# Designing a helical minibinder for a PspA/IM30 family protein

The target is a PspA/IM30 family protein from *Paenibacillus macerans*, and the sequence used here may represent just one domain of it.

Target sequence: MDFFDKLKAGVAEAGSKAKTVVEVNRLKMQNNTLQGQIDQQYQEMGKRVFEAAQGGNWPLGKEAFTQNMERILKLKAEIDGNLAQIASLSE

The binder is an 86-residue miniprotein that meets the target with two helices.

Starting design: SDVDKILEDIKEDLEELSEMLRGLIKTVEKEIRKYEEEAKKKGGPSEEMEKDLKELKKMLKELKKMLKEIKKLLKELMKVMKRRKS

The predicted pose of the binder on its target:
Amino acid sequence: MDFFDKLKAGVAEAGSKAKTVVEVNRLKMQNNTLQGQIDQQYQEMGKRVFEAAQGGNWPLGKEAFTQNMERILKLKAEIDGNLAQIASLSE
Amino acid sequence: SDVDKILEDIKEDLEELSEMLRGLIKTVEKEIRKYEEEAKKKGGPSEEMEKDLKELKKMLKELKKMLKEIKKLLKELMKVMKRRKS
């Protein structure tokens, strides 16, 4: 009787902790992926600069990078949202 | 690197939780076997024993589900860590 009640409490506590730990770590892994996608955007911009300079299409206008910049800002906002959620769950 | 430290910290957290859940699963399985053996001696479970068995089996199902999710996340993590080393 006493042992059964202690086991129930331990399982409930472990379940609550497990859900939080899994979600926090899932968000951390997602942010690692999102950062990689930001890095891909930077690499695309750098490749475009190199190819334009090499091919004589230099200088490039700001318009050449509008989509990359919009994508980066969206990815940073997603990372910031996930960081806020991690902070909330870690309280 | 900072990323590698973060990934290693995640791995340690998940492995510790996995060990704790495995221990609880073994304890719950042992209690289920005790109840089932007692019911067999008495020609079937009492109403109170059936209630307790139902709760124990629910606990076991939830614990195994949690462990499965953690193992899946560890697999994903190990793939990420391996790619970074190559």

The site is a helical stretch of the target running from F3 to N32. It begins with aromatic and aliphatic residues (F3, F4, L7, V11), passes through a patch of small ones (G10, A14, G15, A18), and continues past V21 and V22 to a more polar end around N25, K28, M29 and N32.

All structures and binding outcomes here are computed predictions, with no affinity measurements behind them. Each candidate makes one swap in the binder and is compared with the current lead, which at first is the starting design.

## I6M

I6M makes the binder a better predicted partner for the target. The original isoleucine, early in helix 1, has no consistent contact with the target, while methionine just reaches the target's K28. A longer, unbranched side chain may be better able to span the gap at this edge of the site, though the new contact is light. The swap is carried forward.

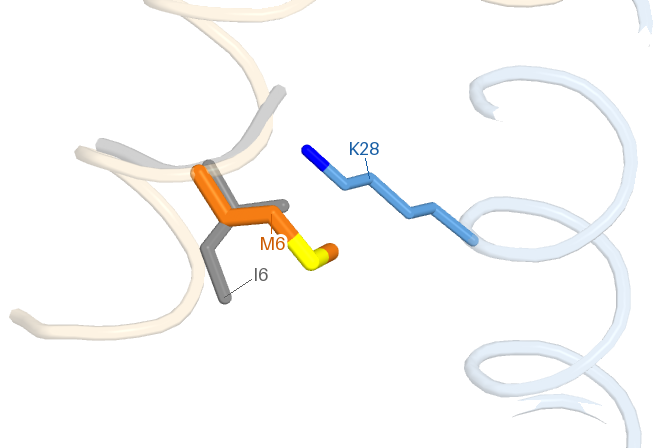
The I6M swap beside target K28, with the old side chain in gray, the new one in orange and target residues in blue. Dashes in these pictures mark polar contacts in a single prediction; some don't hold up in repeat predictions, and the text doesn't count them.

## L24F

Consider L24F, which is predicted to improve binding. Leucine at this helix 1 position only grazes the target's L7, G10 and A14. Phenylalanine rests against all three and adds V11, although binder M66 loses its contact with target A18. Glycine and alanine leave room on a helix surface, and the ring plausibly covers that space well. The current lead becomes I6M + L24F.

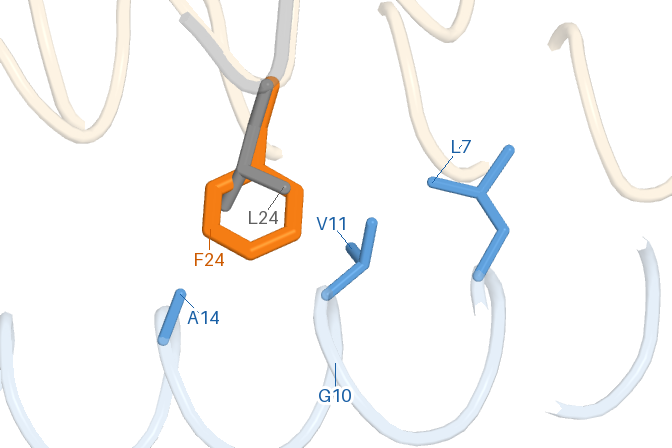
The L24F swap with target L7, G10, V11 and A14.

## M66Y

Following M66Y, predicted binding is essentially unaltered. Methionine in helix 2 lies against the target's G15, and tyrosine extends that contact to A18 and K19. Binder M20 also picks up target K17. The wider footprint brings no clear benefit, so the current lead keeps methionine.

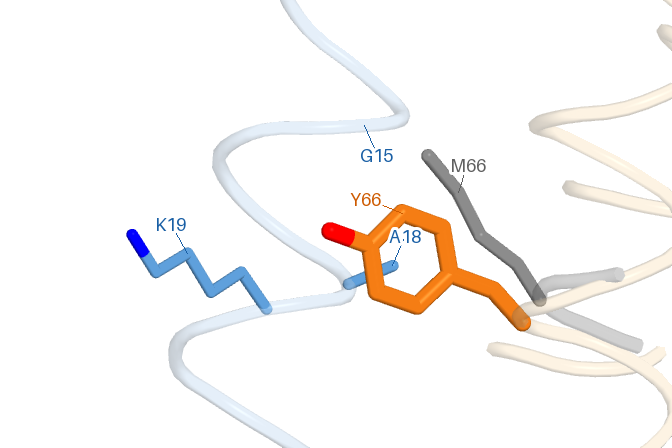
The M66Y swap with target G15, A18 and K19.

## L7H

L7H leaves the binder with about the same predicted binding. The binder's L7, in helix 1, makes no lasting contact with the target, and histidine only brushes the target's N32. The position appears too peripheral for this change in polarity to matter, and the swap is not kept.

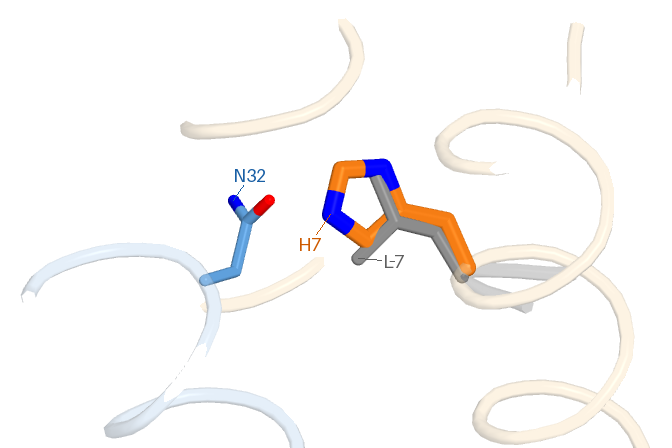
The binder's L7H swap beside target N32.

## D13F

Next is D13F, which is expected to weaken binding greatly. The aspartate in helix 1 sits lightly against the target's V21 and N25. With phenylalanine, the binder can no longer be placed reliably on the target, so there are no new contacts to interpret. One possibility is that a large nonpolar group is a poor neighbor for the amide of N25. Aspartate stays.

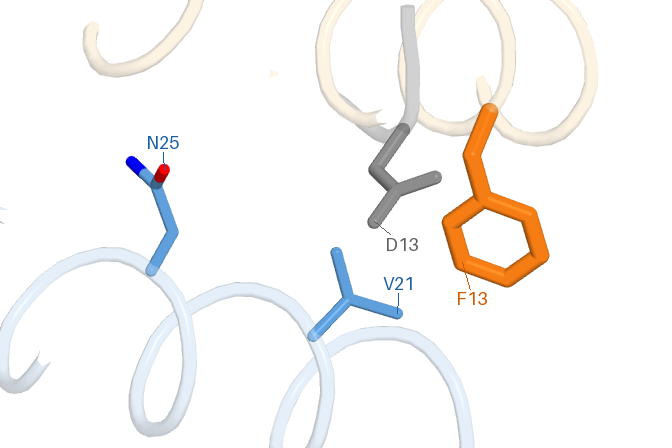
The D13F swap with target V21 and N25.

## D52Q

After D52Q, computed binding is much as before. Aspartate and glutamine both lie against the target's F4 from helix 2. The contact evidently survives a longer, neutral side chain, which suggests that the negative charge matters little here. The current lead is unchanged.

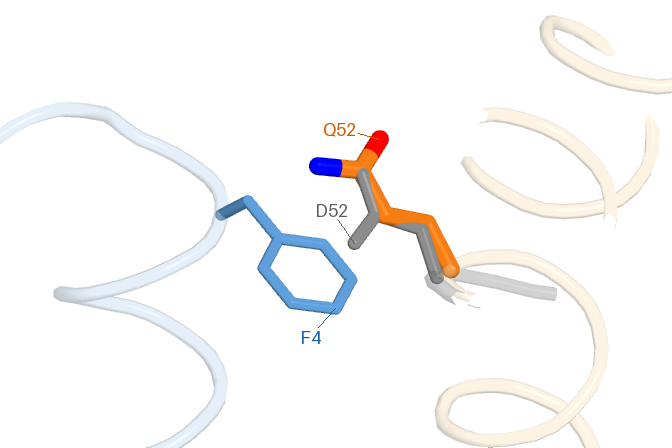
The D52Q swap beside target F4.

## E31D

E31D makes the binder far worse at engaging the target in the predictions. Both acids contact the target's F3 from helix 1, but with aspartate, binder I10 loses target M29 and binder T27 loses target L7.

The charge is the same, so length or backbone preference is the likelier cause. Aspartate has one fewer methylene to offer an aromatic ring and is less favorable in a helix. Losses so far apart hint that the whole helix sits differently. Glutamate is retained.

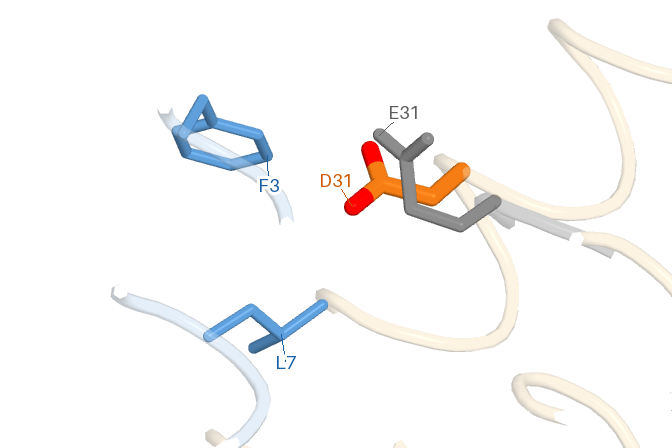
The E31D swap with target F3 and L7.

## M6H

Consider M6H, which sharply worsens predicted binding. In the current lead, the binder's M6 rests against the target's N32. Histidine keeps no regular contact with the target, and a new contact between binder L14 and target N25 does not compensate. Like the original isoleucine, histidine lacks methionine's flexible reach, which may explain why both fare less well. Methionine stays.

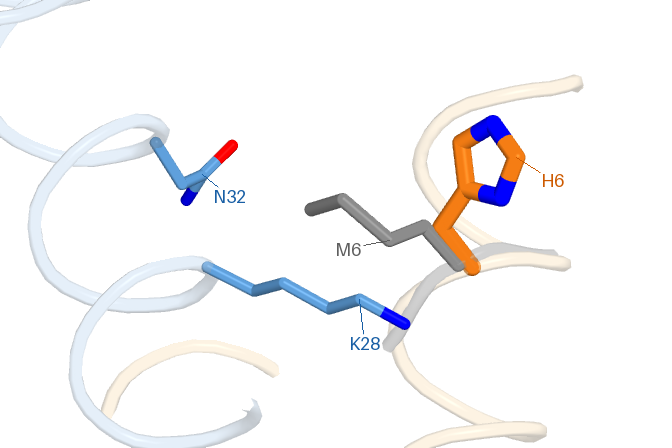
The M6H swap with target K28 and N32.

## M59L

Following M59L, modelled binding is greatly reduced. Leucine touches the same target residues from helix 2 as methionine does, K8 and V11, so the local contacts do not explain the drop. Farther away, binder I10 loses target M29. A branched side chain may fit this spot differently enough to shift the binder, but that is an inference. The swap is dropped.

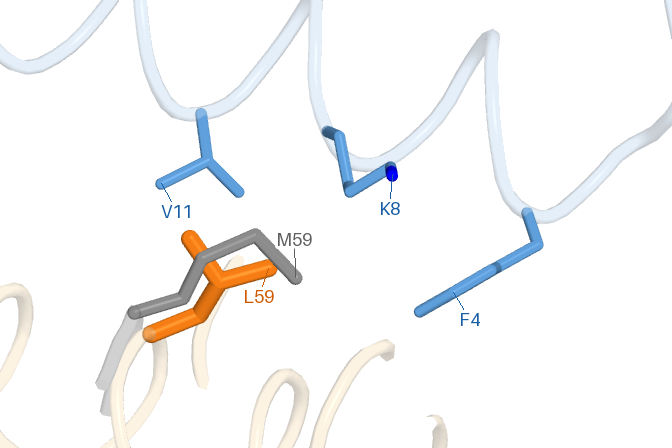
The M59L swap with target F4, K8 and V11.

## L14A

L14A makes the binder much poorer in predicted binding. Leucine in helix 1 has only a glancing contact with the target's N25, yet the alanine candidate yields no trustworthy model of the complex. So light a contact hardly accounts for this. The leucine may also support the packing between the binder's own helices, which alanine would leave underfilled. The current lead keeps L14.

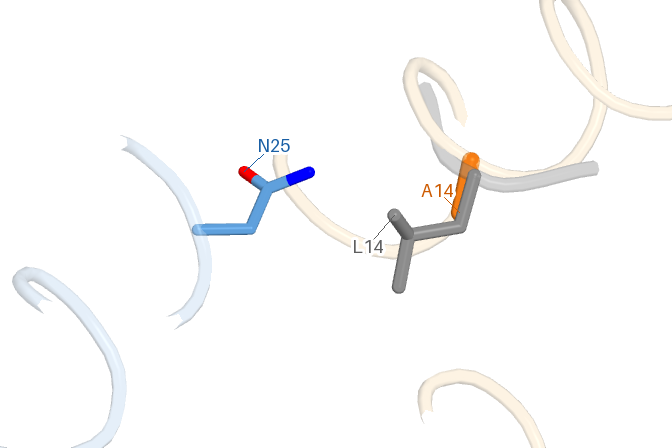
The L14A swap beside target N25.

## V3L

Next is V3L, which is predicted to worsen binding. Valine and leucine, near the start of helix 1, both skim the target's N32, so the extra carbon gains nothing there. Meanwhile, binder F24 loses target L7. The contacts do not show how the swap would cause that distant change. Valine is retained.

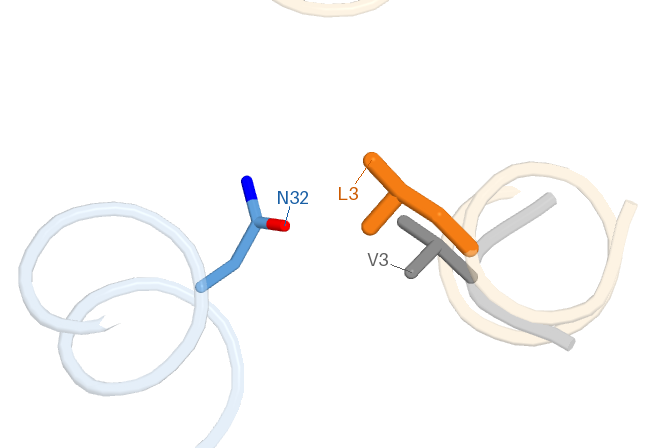
The V3L swap beside target N32.

## D13L

With D13L, expected binding falls steeply. The aspartate's light contacts with the target's V21 and N25 again give way to a complex with no dependable arrangement. An aromatic and an aliphatic replacement now have the same effect, which suggests that this position needs a small or polar side chain, although these candidates cannot separate size from charge. D13 stays.

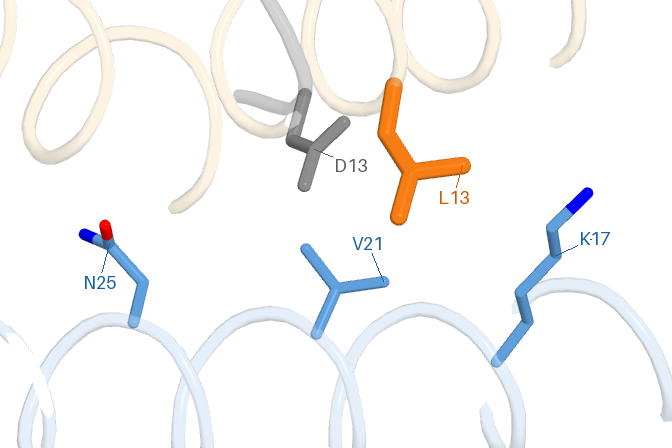
The D13L swap with target K17, V21 and N25.

## M59Q

M59Q leaves the binder far weaker in the predictions. Methionine's contacts with the target's K8 and V11 are replaced by an uncertain placement of the whole binder. Glutamine is unbranched and similar in length but polar, whereas leucine is nonpolar but branched. Together, the two candidates suggest that position 59 needs both flexible reach and nonpolar character. The swap is not kept.

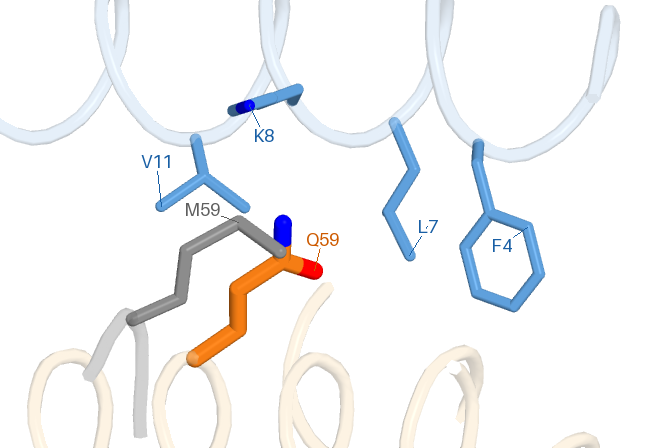
The M59Q swap with target F4, L7, K8 and V11.

## F24V

Consider F24V, which leaves predicted binding roughly alone. Phenylalanine covers the target's L7, G10, V11 and A14, while valine only grazes the last two. Binder T27 also loses target L7, but binder L14 gains target N25 and binder L21 gains target A18.

Those gains may offset the lost ring. Since valine matches phenylalanine, which in turn beats leucine, size alone cannot explain this position. The current lead keeps F24.

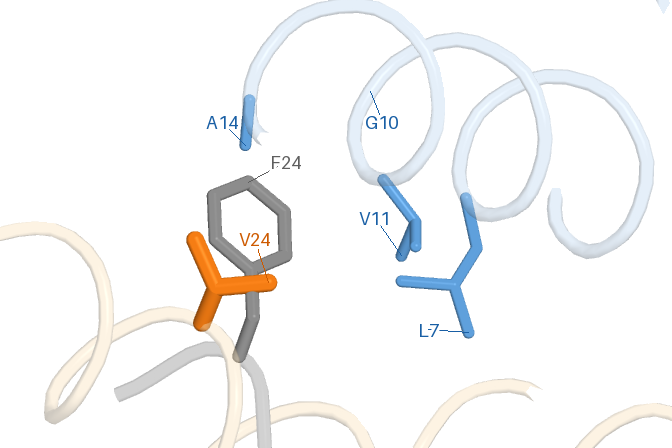
The F24V swap with target L7, G10, V11 and A14.

## I70A

Following I70A, predicted binding is enhanced. Isoleucine in helix 2 presses against the target's V22, whereas alanine scarcely reaches it. Elsewhere, binder D13 forms a hydrogen bond to target N25, binder M20 gains target K17, and binder M66 regains target A18, while binder F24 loses target L7.

Removing bulk opposite V22 may let both binder helices settle more closely along the target. The new hydrogen bond also fits the earlier preference for aspartate at position 13. The current lead becomes I6M + L24F + I70A.

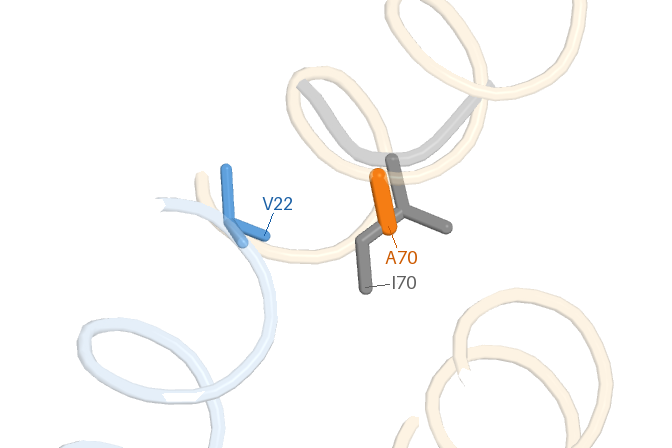
The I70A swap beside target V22.

## M66Y on the I70A background

M66Y makes no clear difference to the binder's predicted binding. Methionine now contacts the target's G15 and A18, and tyrosine keeps both while adding K19. As before, the ring is accommodated over these small residues without an evident advantage, and methionine stays.

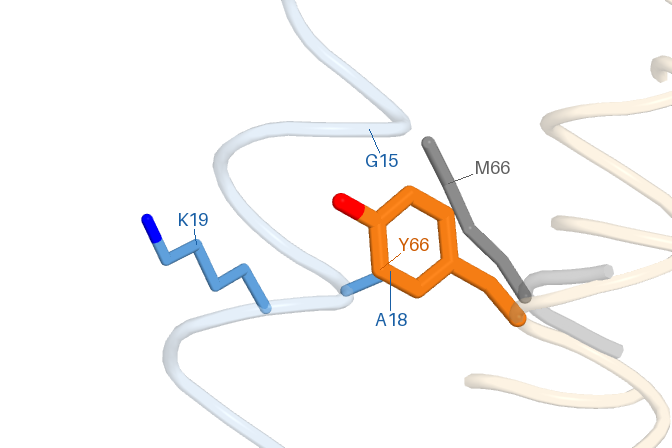
The M66Y swap on the I70A background, with target G15, A18 and K19.

## The resulting design

The best design overall is I6M + L24F + I70A. It is predicted to bind far better than the starting design, and its interface is modelled with confidence.

Final sequence: SDVDKMLEDIKEDLEELSEMLRGFIKTVEKEIRKYEEEAKKKGGPSEEMEKDLKELKKMLKELKKMLKEAKKLLKELMKVMKRRKS

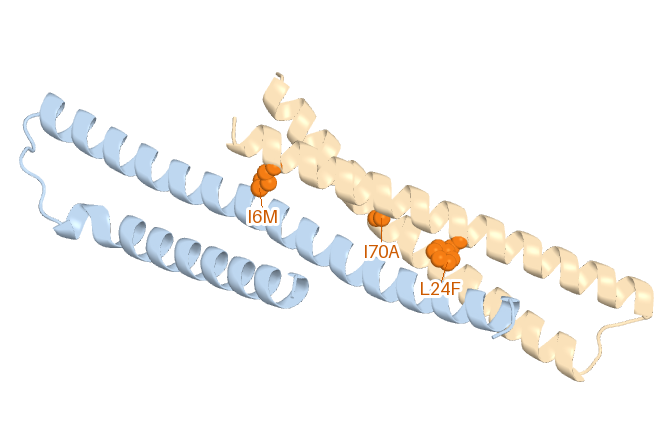
The whole final complex, with the target in pale blue, the binder in pale orange and the side chains that differ from the start as orange spheres.

## What this target wants from a binder

The predictions favor two helices laying a mostly nonpolar face along the site. At one end, binder E31 meets target F3, and binder T27 and V28 meet target L7. Binder D52, E55, L56 and M59 surround target F4, with E55 also forming a salt bridge to target K8. Binder L17, M20, L21, F24, L63 and M66 cover the middle. At the other end, binder I10, L73 and L77 converge on target M29. Many of these positions are untested, so their roles rest on modelled contacts alone.

Among the tested positions, the predictions favor flexible methionines at binder 6 and 59, a small alanine at 70, and an aspartate at 13 that can hydrogen bond to target N25. They also favor glutamate at 31, leucine at 14 and valine at 3. Position 24 does well with phenylalanine and about equally with valine, while 7, 52 and 66 tolerate the alternatives tried.

The predictions argue against large nonpolar groups at 13, shortening 14 or 31, histidine at 6, and branched or polar replacements at 59. Conservative swaps can be costly here and extra contacts can bring nothing, so a swap is best judged by how the whole binder sits against the target.